Designing a minibinder against an archaeal HxlR-type helix-turn-helix protein

Target, an HTH hxlR-type domain-containing protein from Archaea: MVSERNNKKNYQCPVEATLDVIGGKWKPLILWQLRGEKLRFSGLRQNMQGISPKMLTKQLRELEADGLVFREVYPEIPPRVEYSLTEFGKTVIPVLEALCEWGNGYLGRECILGKNEGAKTSERLSQ

Starting minibinder, 70 residues in three helices: SSPLYEEAMEIFDKAQKGELTLEEIKEYMKELREAHKEAMEMKNSRERNETLIAIVGAMIGLYRLAKELQ

The target's site has a largely nonpolar middle, including Pro14, Val15, Ala17, Val21, Phe88, Pro94 and Val95. Around it lie a loop bearing Tyr11, the acidic Asp20, Asp66 and Glu101, and accessible backbone at Ala65, Gly67 and Thr91. All structures and outcomes here come from computer modelling, not from measurement.

Every edit is to the binder, and each mutant is made from and compared with the reference, the best design so far.

1. Problem: Binder Phe12 lies against target Tyr11 through Pro14, while binder His36 touches target Thr91 and hydrogen-bonds to its backbone. What does F12M/H36S do? Solution: The mutant greatly underperforms the starting design in silico. It cannot be placed reliably on the target, so its contacts are unknown. Losing a broad aromatic face, the histidine's reach, or both may be responsible.

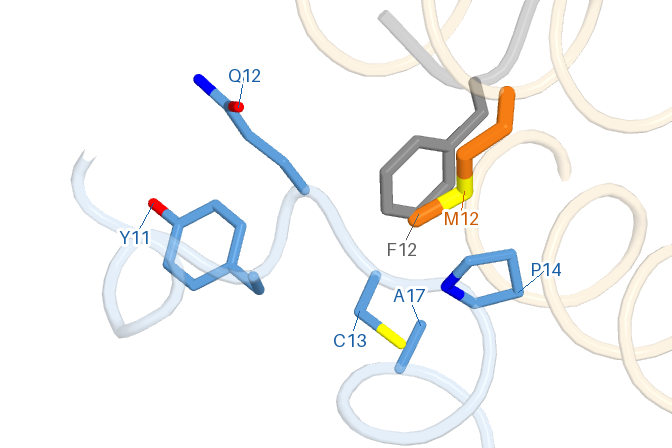
F12M is shown beside target Tyr11 through Pro14, with the old side chain gray, the new one orange and target residues blue. Each close-up shows one of several predicted models, with close polar atoms joined by dashes; the text counts only contacts that most of the models share.

2. Problem: Binder Arg48 has no stable target contact, whereas binder Tyr63 hydrogen-bonds to the target backbone at Ala65 and Gly67 and touches Asp66, Gly67 and Phe88. How does R48H/Y63Q fare? Solution: The pair is predicted to be harmful, and no dependable binding arrangement emerges. The tyrosine's contacts make its loss the likelier cause, although neither edit is tested alone.

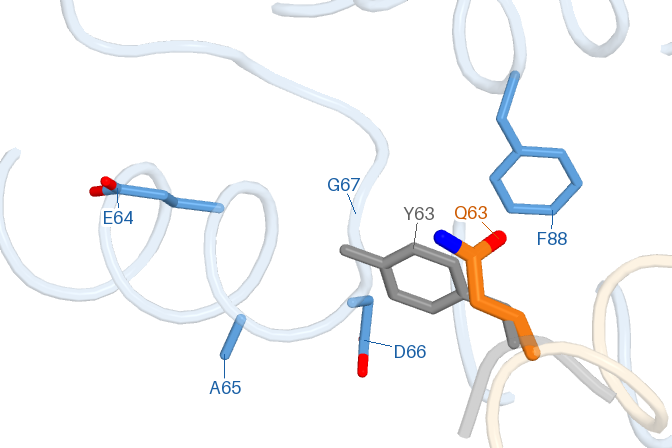
Y63Q is shown with target Ala65, Asp66, Gly67 and Phe88.

3. Problem: Binder Gln16, in helix 1, rests on target Tyr11 and hydrogen-bonds to its backbone. What follows from Q16D? Solution: This mutant underperforms in silico, and its position on the target is uncertain. Aspartate is shorter, charged and normally unable to donate a side-chain hydrogen bond, so it probably cannot engage the loop as glutamine does.

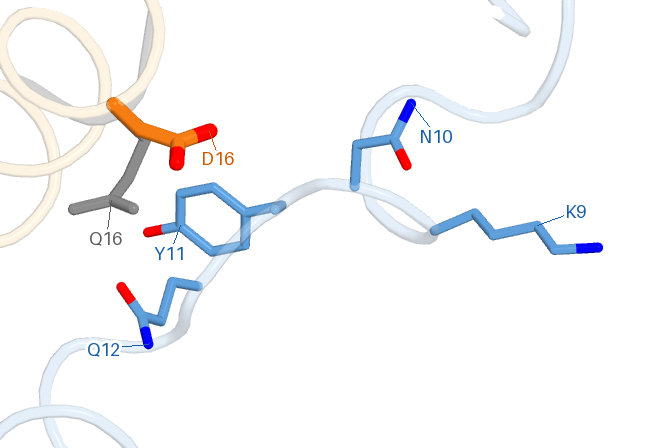
Q16D appears beside the target stretch from Lys9 to Gln12.

4. Problem: Binder Glu68, near the end of helix 3, only grazes target Lys8. What is the effect of E68Q? Solution: The edit is predicted to be helpful, and the mutant becomes the reference. Gln68 merely brushes target Asn7, so direct contacts do not explain the gain. Removing a negative charge may suit a helix that approaches target Asp20 and Asp66.

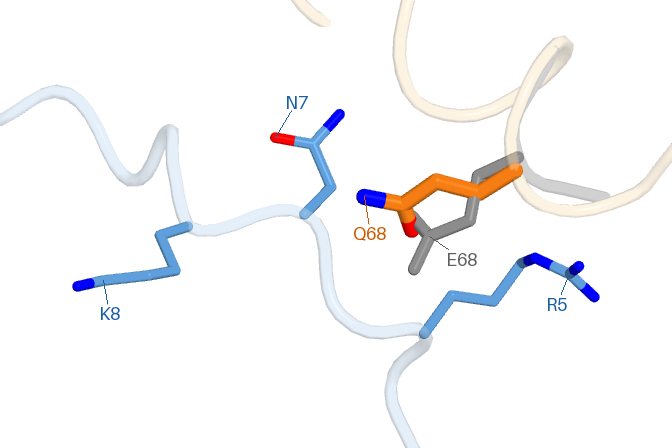
E68Q is drawn with target Arg5, Asn7 and Lys8.

5. Problem: In binder helix 3, Ser45 has no regular target partner and Ile60 sits against target Ala17, Thr18, Val21 and Phe88. Binder Arg64 hydrogen-bonds to target Tyr11 and forms salt bridges with Asp20 and Asp66. How does S45K/I60T/R64K compare? Solution: It outperforms the reference in silico, and all three edits carry forward. Lys45 gains a salt bridge to target Glu101, Lys64 keeps both aspartate partners, and the smaller Thr60 meets target Tyr11, Ala17 and Val21. Binder Val56 also picks up target Thr18, while binder Tyr63 loses target Phe88. The added charge pair is a plausible benefit, but no single edit can take the credit.

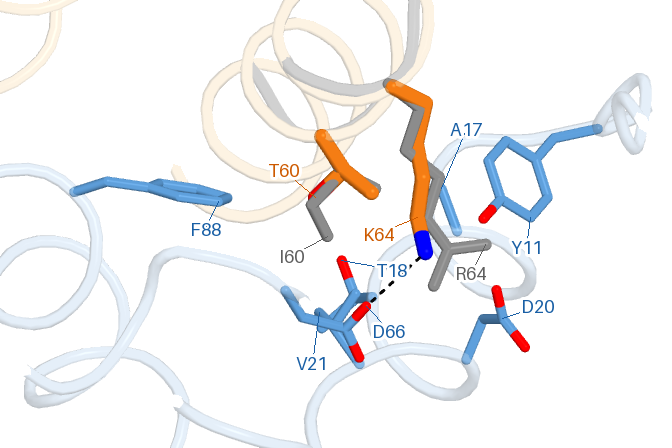
R64K and I60T are shown among target Tyr11, Ala17, Asp20, Val21 and Asp66.

6. Problem: Binder Val56 nestles against target Thr18 and Thr91, and binder Lys64 pairs with target Asp20 and Asp66. What happens with V56K/K64Y? Solution: The combination is predicted to be very harmful and yields no trustworthy model of the complex. One edit puts a long, charged side chain into a mostly nonpolar patch, and the other removes the charge facing two acids. Either could account for the loss.

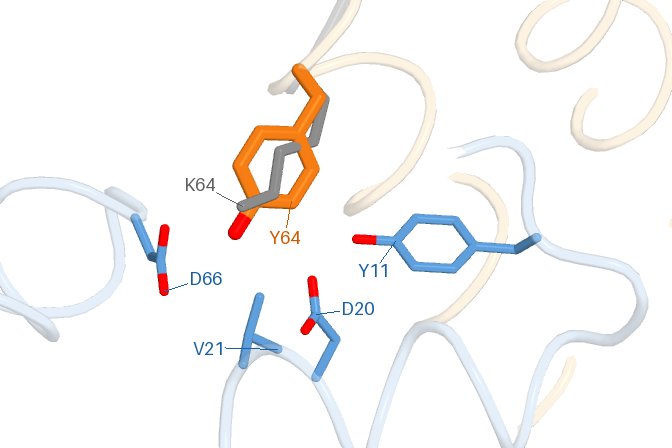
K64Y, overlaid on the earlier design's pose, is shown with target Tyr11, Asp20, Val21 and Asp66.

7. Problem: Binder His36, in helix 2, hydrogen-bonds to the backbone of target Thr91 and touches both Thr91 and Pro94. What does H36T change? Solution: In silico, the mutant underperforms by a wide margin. Thr36 still touches Thr91 but loses the hydrogen bond and Pro94, and binder Thr60 loses target Val21. New contacts from binder Arg33 to target Glu87 and binder Leu52 to target Pro94 do not compensate. Threonine is probably too short to place its polar group where histidine does.

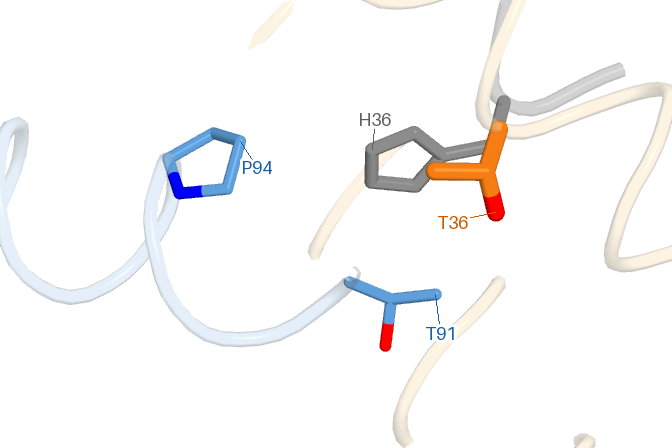
H36T is drawn next to target Thr91 and Pro94.

8. Problem: Binder Ala35, also in helix 2, makes no lasting contact with the target. What comes of A35L? Solution: The edit is predicted to be harmless but brings no clear gain, so the reference stays. Leu35 finds no steady partner either, which probably explains why the extra bulk matters little.

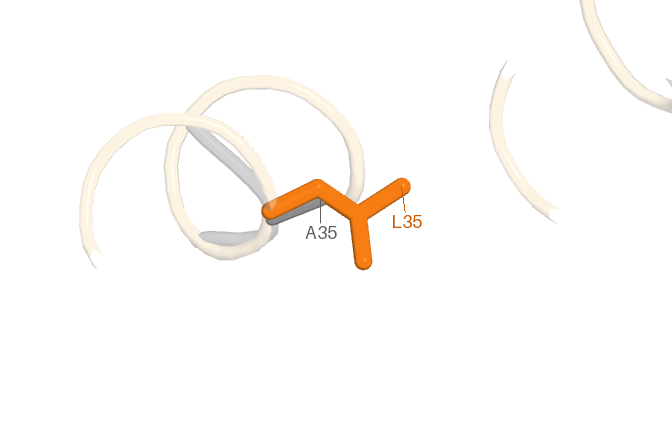
A35L is shown with no target residue near enough to draw.

9. Problem: Binder Ile53, in helix 3, fits against target Pro14, Val15 and Val95. How does I53F perform? Solution: It is predicted to be strongly harmful. Phe53 keeps both valines but exchanges Pro14 for target Thr18, which binder Val56 no longer touches. The larger, flat ring seems to disturb the local fit, suggesting that shape matters here as well as nonpolar character.

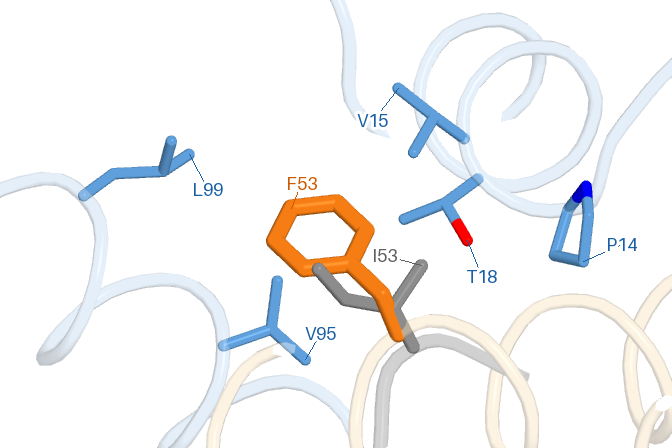
I53F appears among target Pro14, Val15, Thr18, Val95 and Leu99.

10. Problem: Binder Leu52 skims target Pro94 and Val95, and binder Ala54 just reaches target Pro14. What results from L52H/A54R? Solution: This mutant severely underperforms in silico, with no reliable placement on the target. Both positions flank binder Ile53, so polar or bulky replacements may disrupt the nonpolar interface or the packing of the binder's own helices.

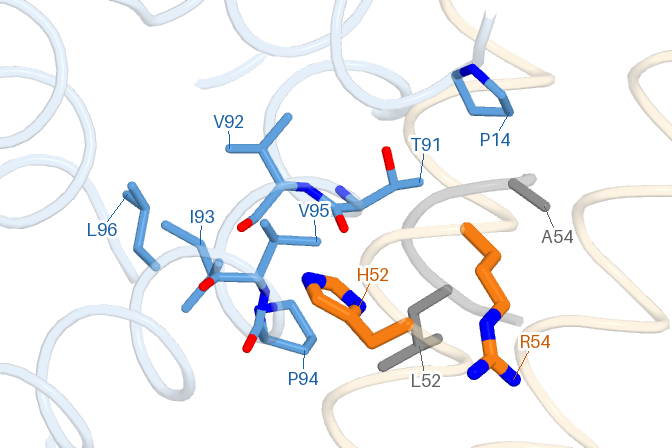
A54R and L52H, superimposed on the earlier design's pose, are shown with target Pro14, Pro94 and Val95.

11. Problem: Binder Phe12 covers target Tyr11 through Pro14, while binder Leu52 lightly touches target Pro94 and Val95, and binder Ala54 grazes Pro14. What does F12I/L52Y/A54I do? Solution: Together the edits are predicted to be very harmful, and the new contacts cannot be established. Removing the ring at position 12 and crowding the neighbours of binder Ile53 are both possible causes.

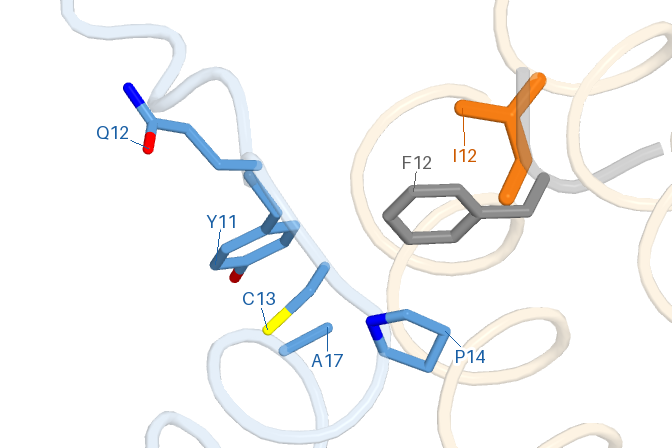
F12I, laid over the earlier design's pose, is shown with target Tyr11 through Pro14 and Ala17.

12. Problem: Binder Lys67, late in helix 3, hydrogen-bonds to the backbone of target Ala65. How does K67I fare? Solution: It underperforms the reference in silico. Ile67 makes only glancing contact with Ala65, although binder Tyr63 gains a hydrogen bond to the backbone of target Gly67. The likely cost is that a hydrocarbon side chain replaces neither lysine's hydrogen bond nor its charge.

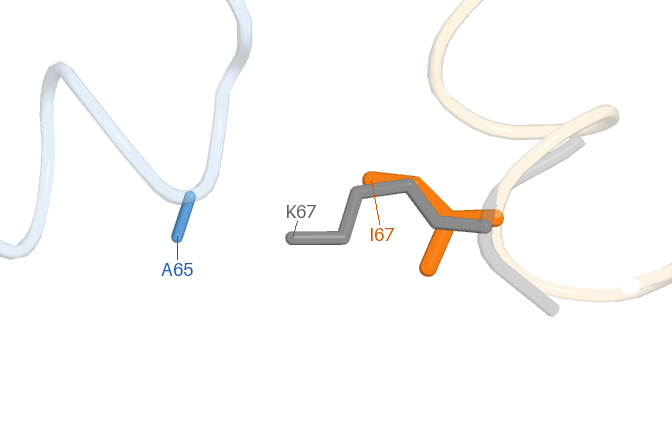
K67I is shown beside target Ala65.

13. Problem: In the reference, binder Tyr63 leans on target Asp66 and Gly67, and binder Lys67 bonds to the target backbone at Ala65. What is the effect of Y63R/K67Q? Solution: The pair is predicted to be highly harmful, leaving the bound arrangement unresolved. Both new side chains can donate hydrogen bonds, so that ability alone appears insufficient. The tyrosine's ring or the lysine's reach may be what is missing.

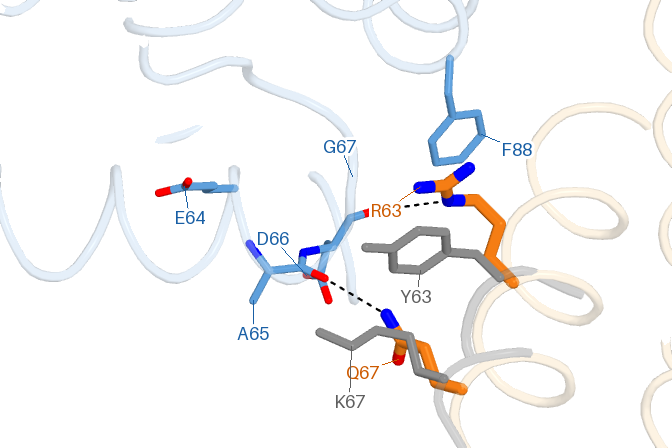
Y63R and K67Q are drawn with target Ala65, Asp66, Gly67 and Phe88.

14. Problem: Binder Tyr63 contacts target Asp66 and Gly67, and binder Lys64 bridges target Asp20 and Asp66. How does Y63M/K64I compare? Solution: The mutant heavily underperforms in silico and settles into no dependable position. Two nonpolar replacements probably suit this acidic edge poorly, although their separate effects are unknown.

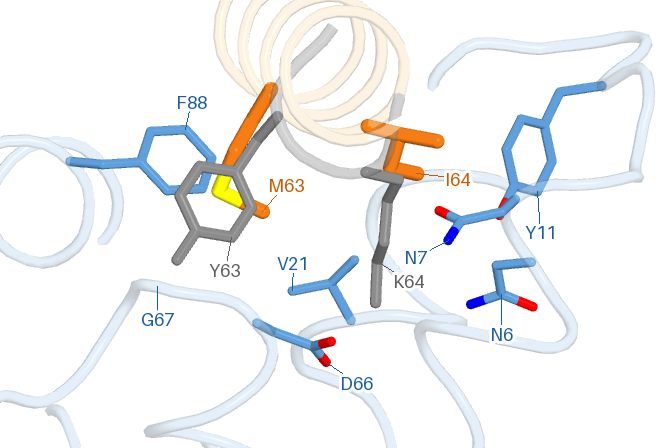
K64I and Y63M appear with target Tyr11, Val21, Asp66, Gly67 and Phe88.

15. Problem: Neither binder Ala35, in helix 2, nor binder Ala66, in helix 3, consistently touches the target. What happens with A35L/A66G? Solution: The mutant outperforms the reference in silico and replaces it. Neither new residue makes a steady target contact, so contacts offer no explanation. Because A35L alone is neutral on the same reference, the gain appears to depend on Gly66, by itself or with Leu35. Glycine might let the end of helix 3 adjust.

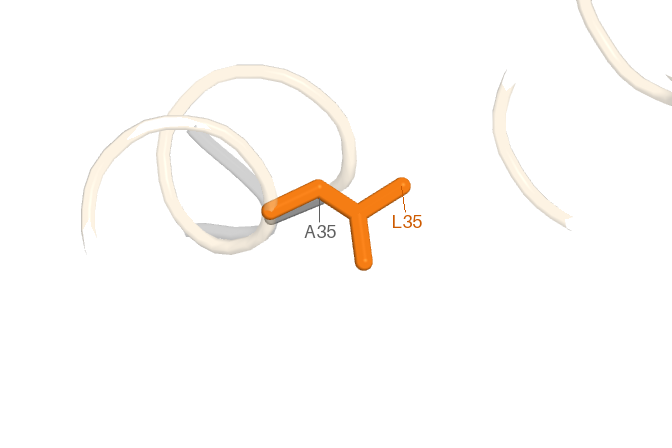
A35L is pictured with no target residue within drawing distance.

16. Problem: Binder His36 hydrogen-bonds to the backbone of target Thr91 and rests against Thr91 and Pro94, while binder Leu52 brushes target Pro94 and Val95. What does H36L/L52V do? Solution: It is predicted to be very harmful, and no reliable complex emerges. Leucine offers bulk but no side-chain hydrogen bond. Alongside the serine and threonine results, this suggests that position 36 needs both reach and polarity, though Val52 may share the blame.

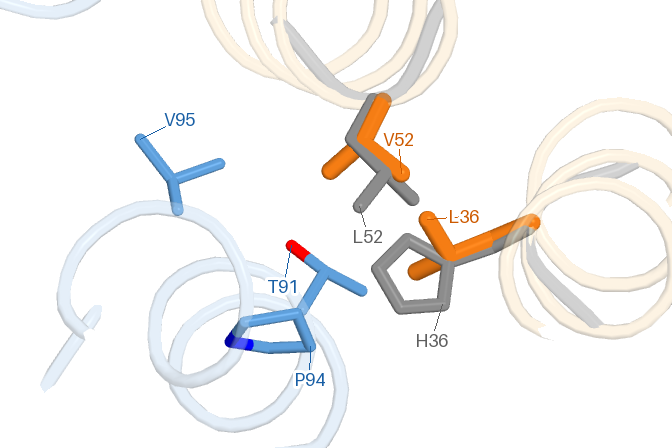
H36L and L52V, overlaid on the earlier design's pose, are shown with target Thr91, Pro94 and Val95.

The best design overall is mutant 15, which carries A35L/S45K/I60T/R64K/A66G/E68Q. It far outperforms the start in silico, and its interface is predicted with confidence.

Final sequence: SSPLYEEAMEIFDKAQKGELTLEEIKEYMKELRELHKEAMEMKNKRERNETLIAIVGAMTGLYKLGKQLQ

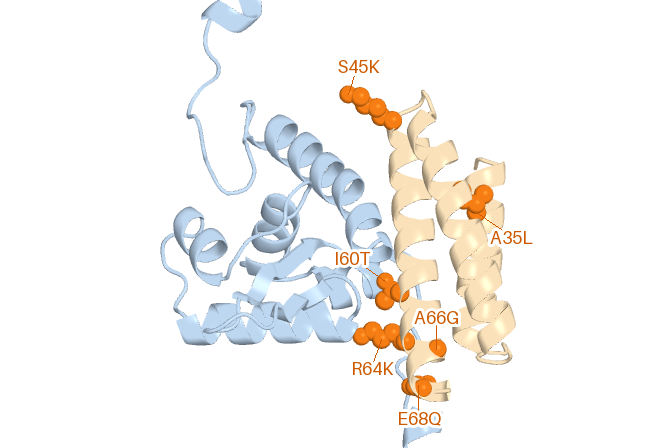
The whole final complex is shown with the target pale blue, the binder pale orange and side chains that differ from the start as orange spheres.

Against this target, the predictions favor a closely fitted nonpolar centre. Binder Ile53 meets target Pro14, Val15 and Val95, and is much preferred to phenylalanine. Binder Phe12 along the target's Tyr11 loop and Val56 against target Thr18, Thr91 and Val92 also appear worth keeping, though they are only changed alongside other edits. Binder Met9, Met40, Asn49 and Met59 add packing but remain untested.

Around that centre, the predictions favor side chains that hydrogen-bond to the target backbone: binder Gln16 to Tyr11, His36 to Thr91 and Lys67 to Ala65, each supported by a single edit. Combined edits suggest keeping binder Tyr63 and a positive charge at binder position 64, facing target Asp20 and Asp66, and they show that threonine can be accommodated at position 60. Near the binder's end, glutamine is preferred to glutamate at 68, and glycine is favored at 66, at least with Leu35. The changes to avoid are shortening or removing the polar groups that reach the target backbone, adding bulk or charge around binder positions 52 to 56, and facing the acidic edge with nonpolar side chains.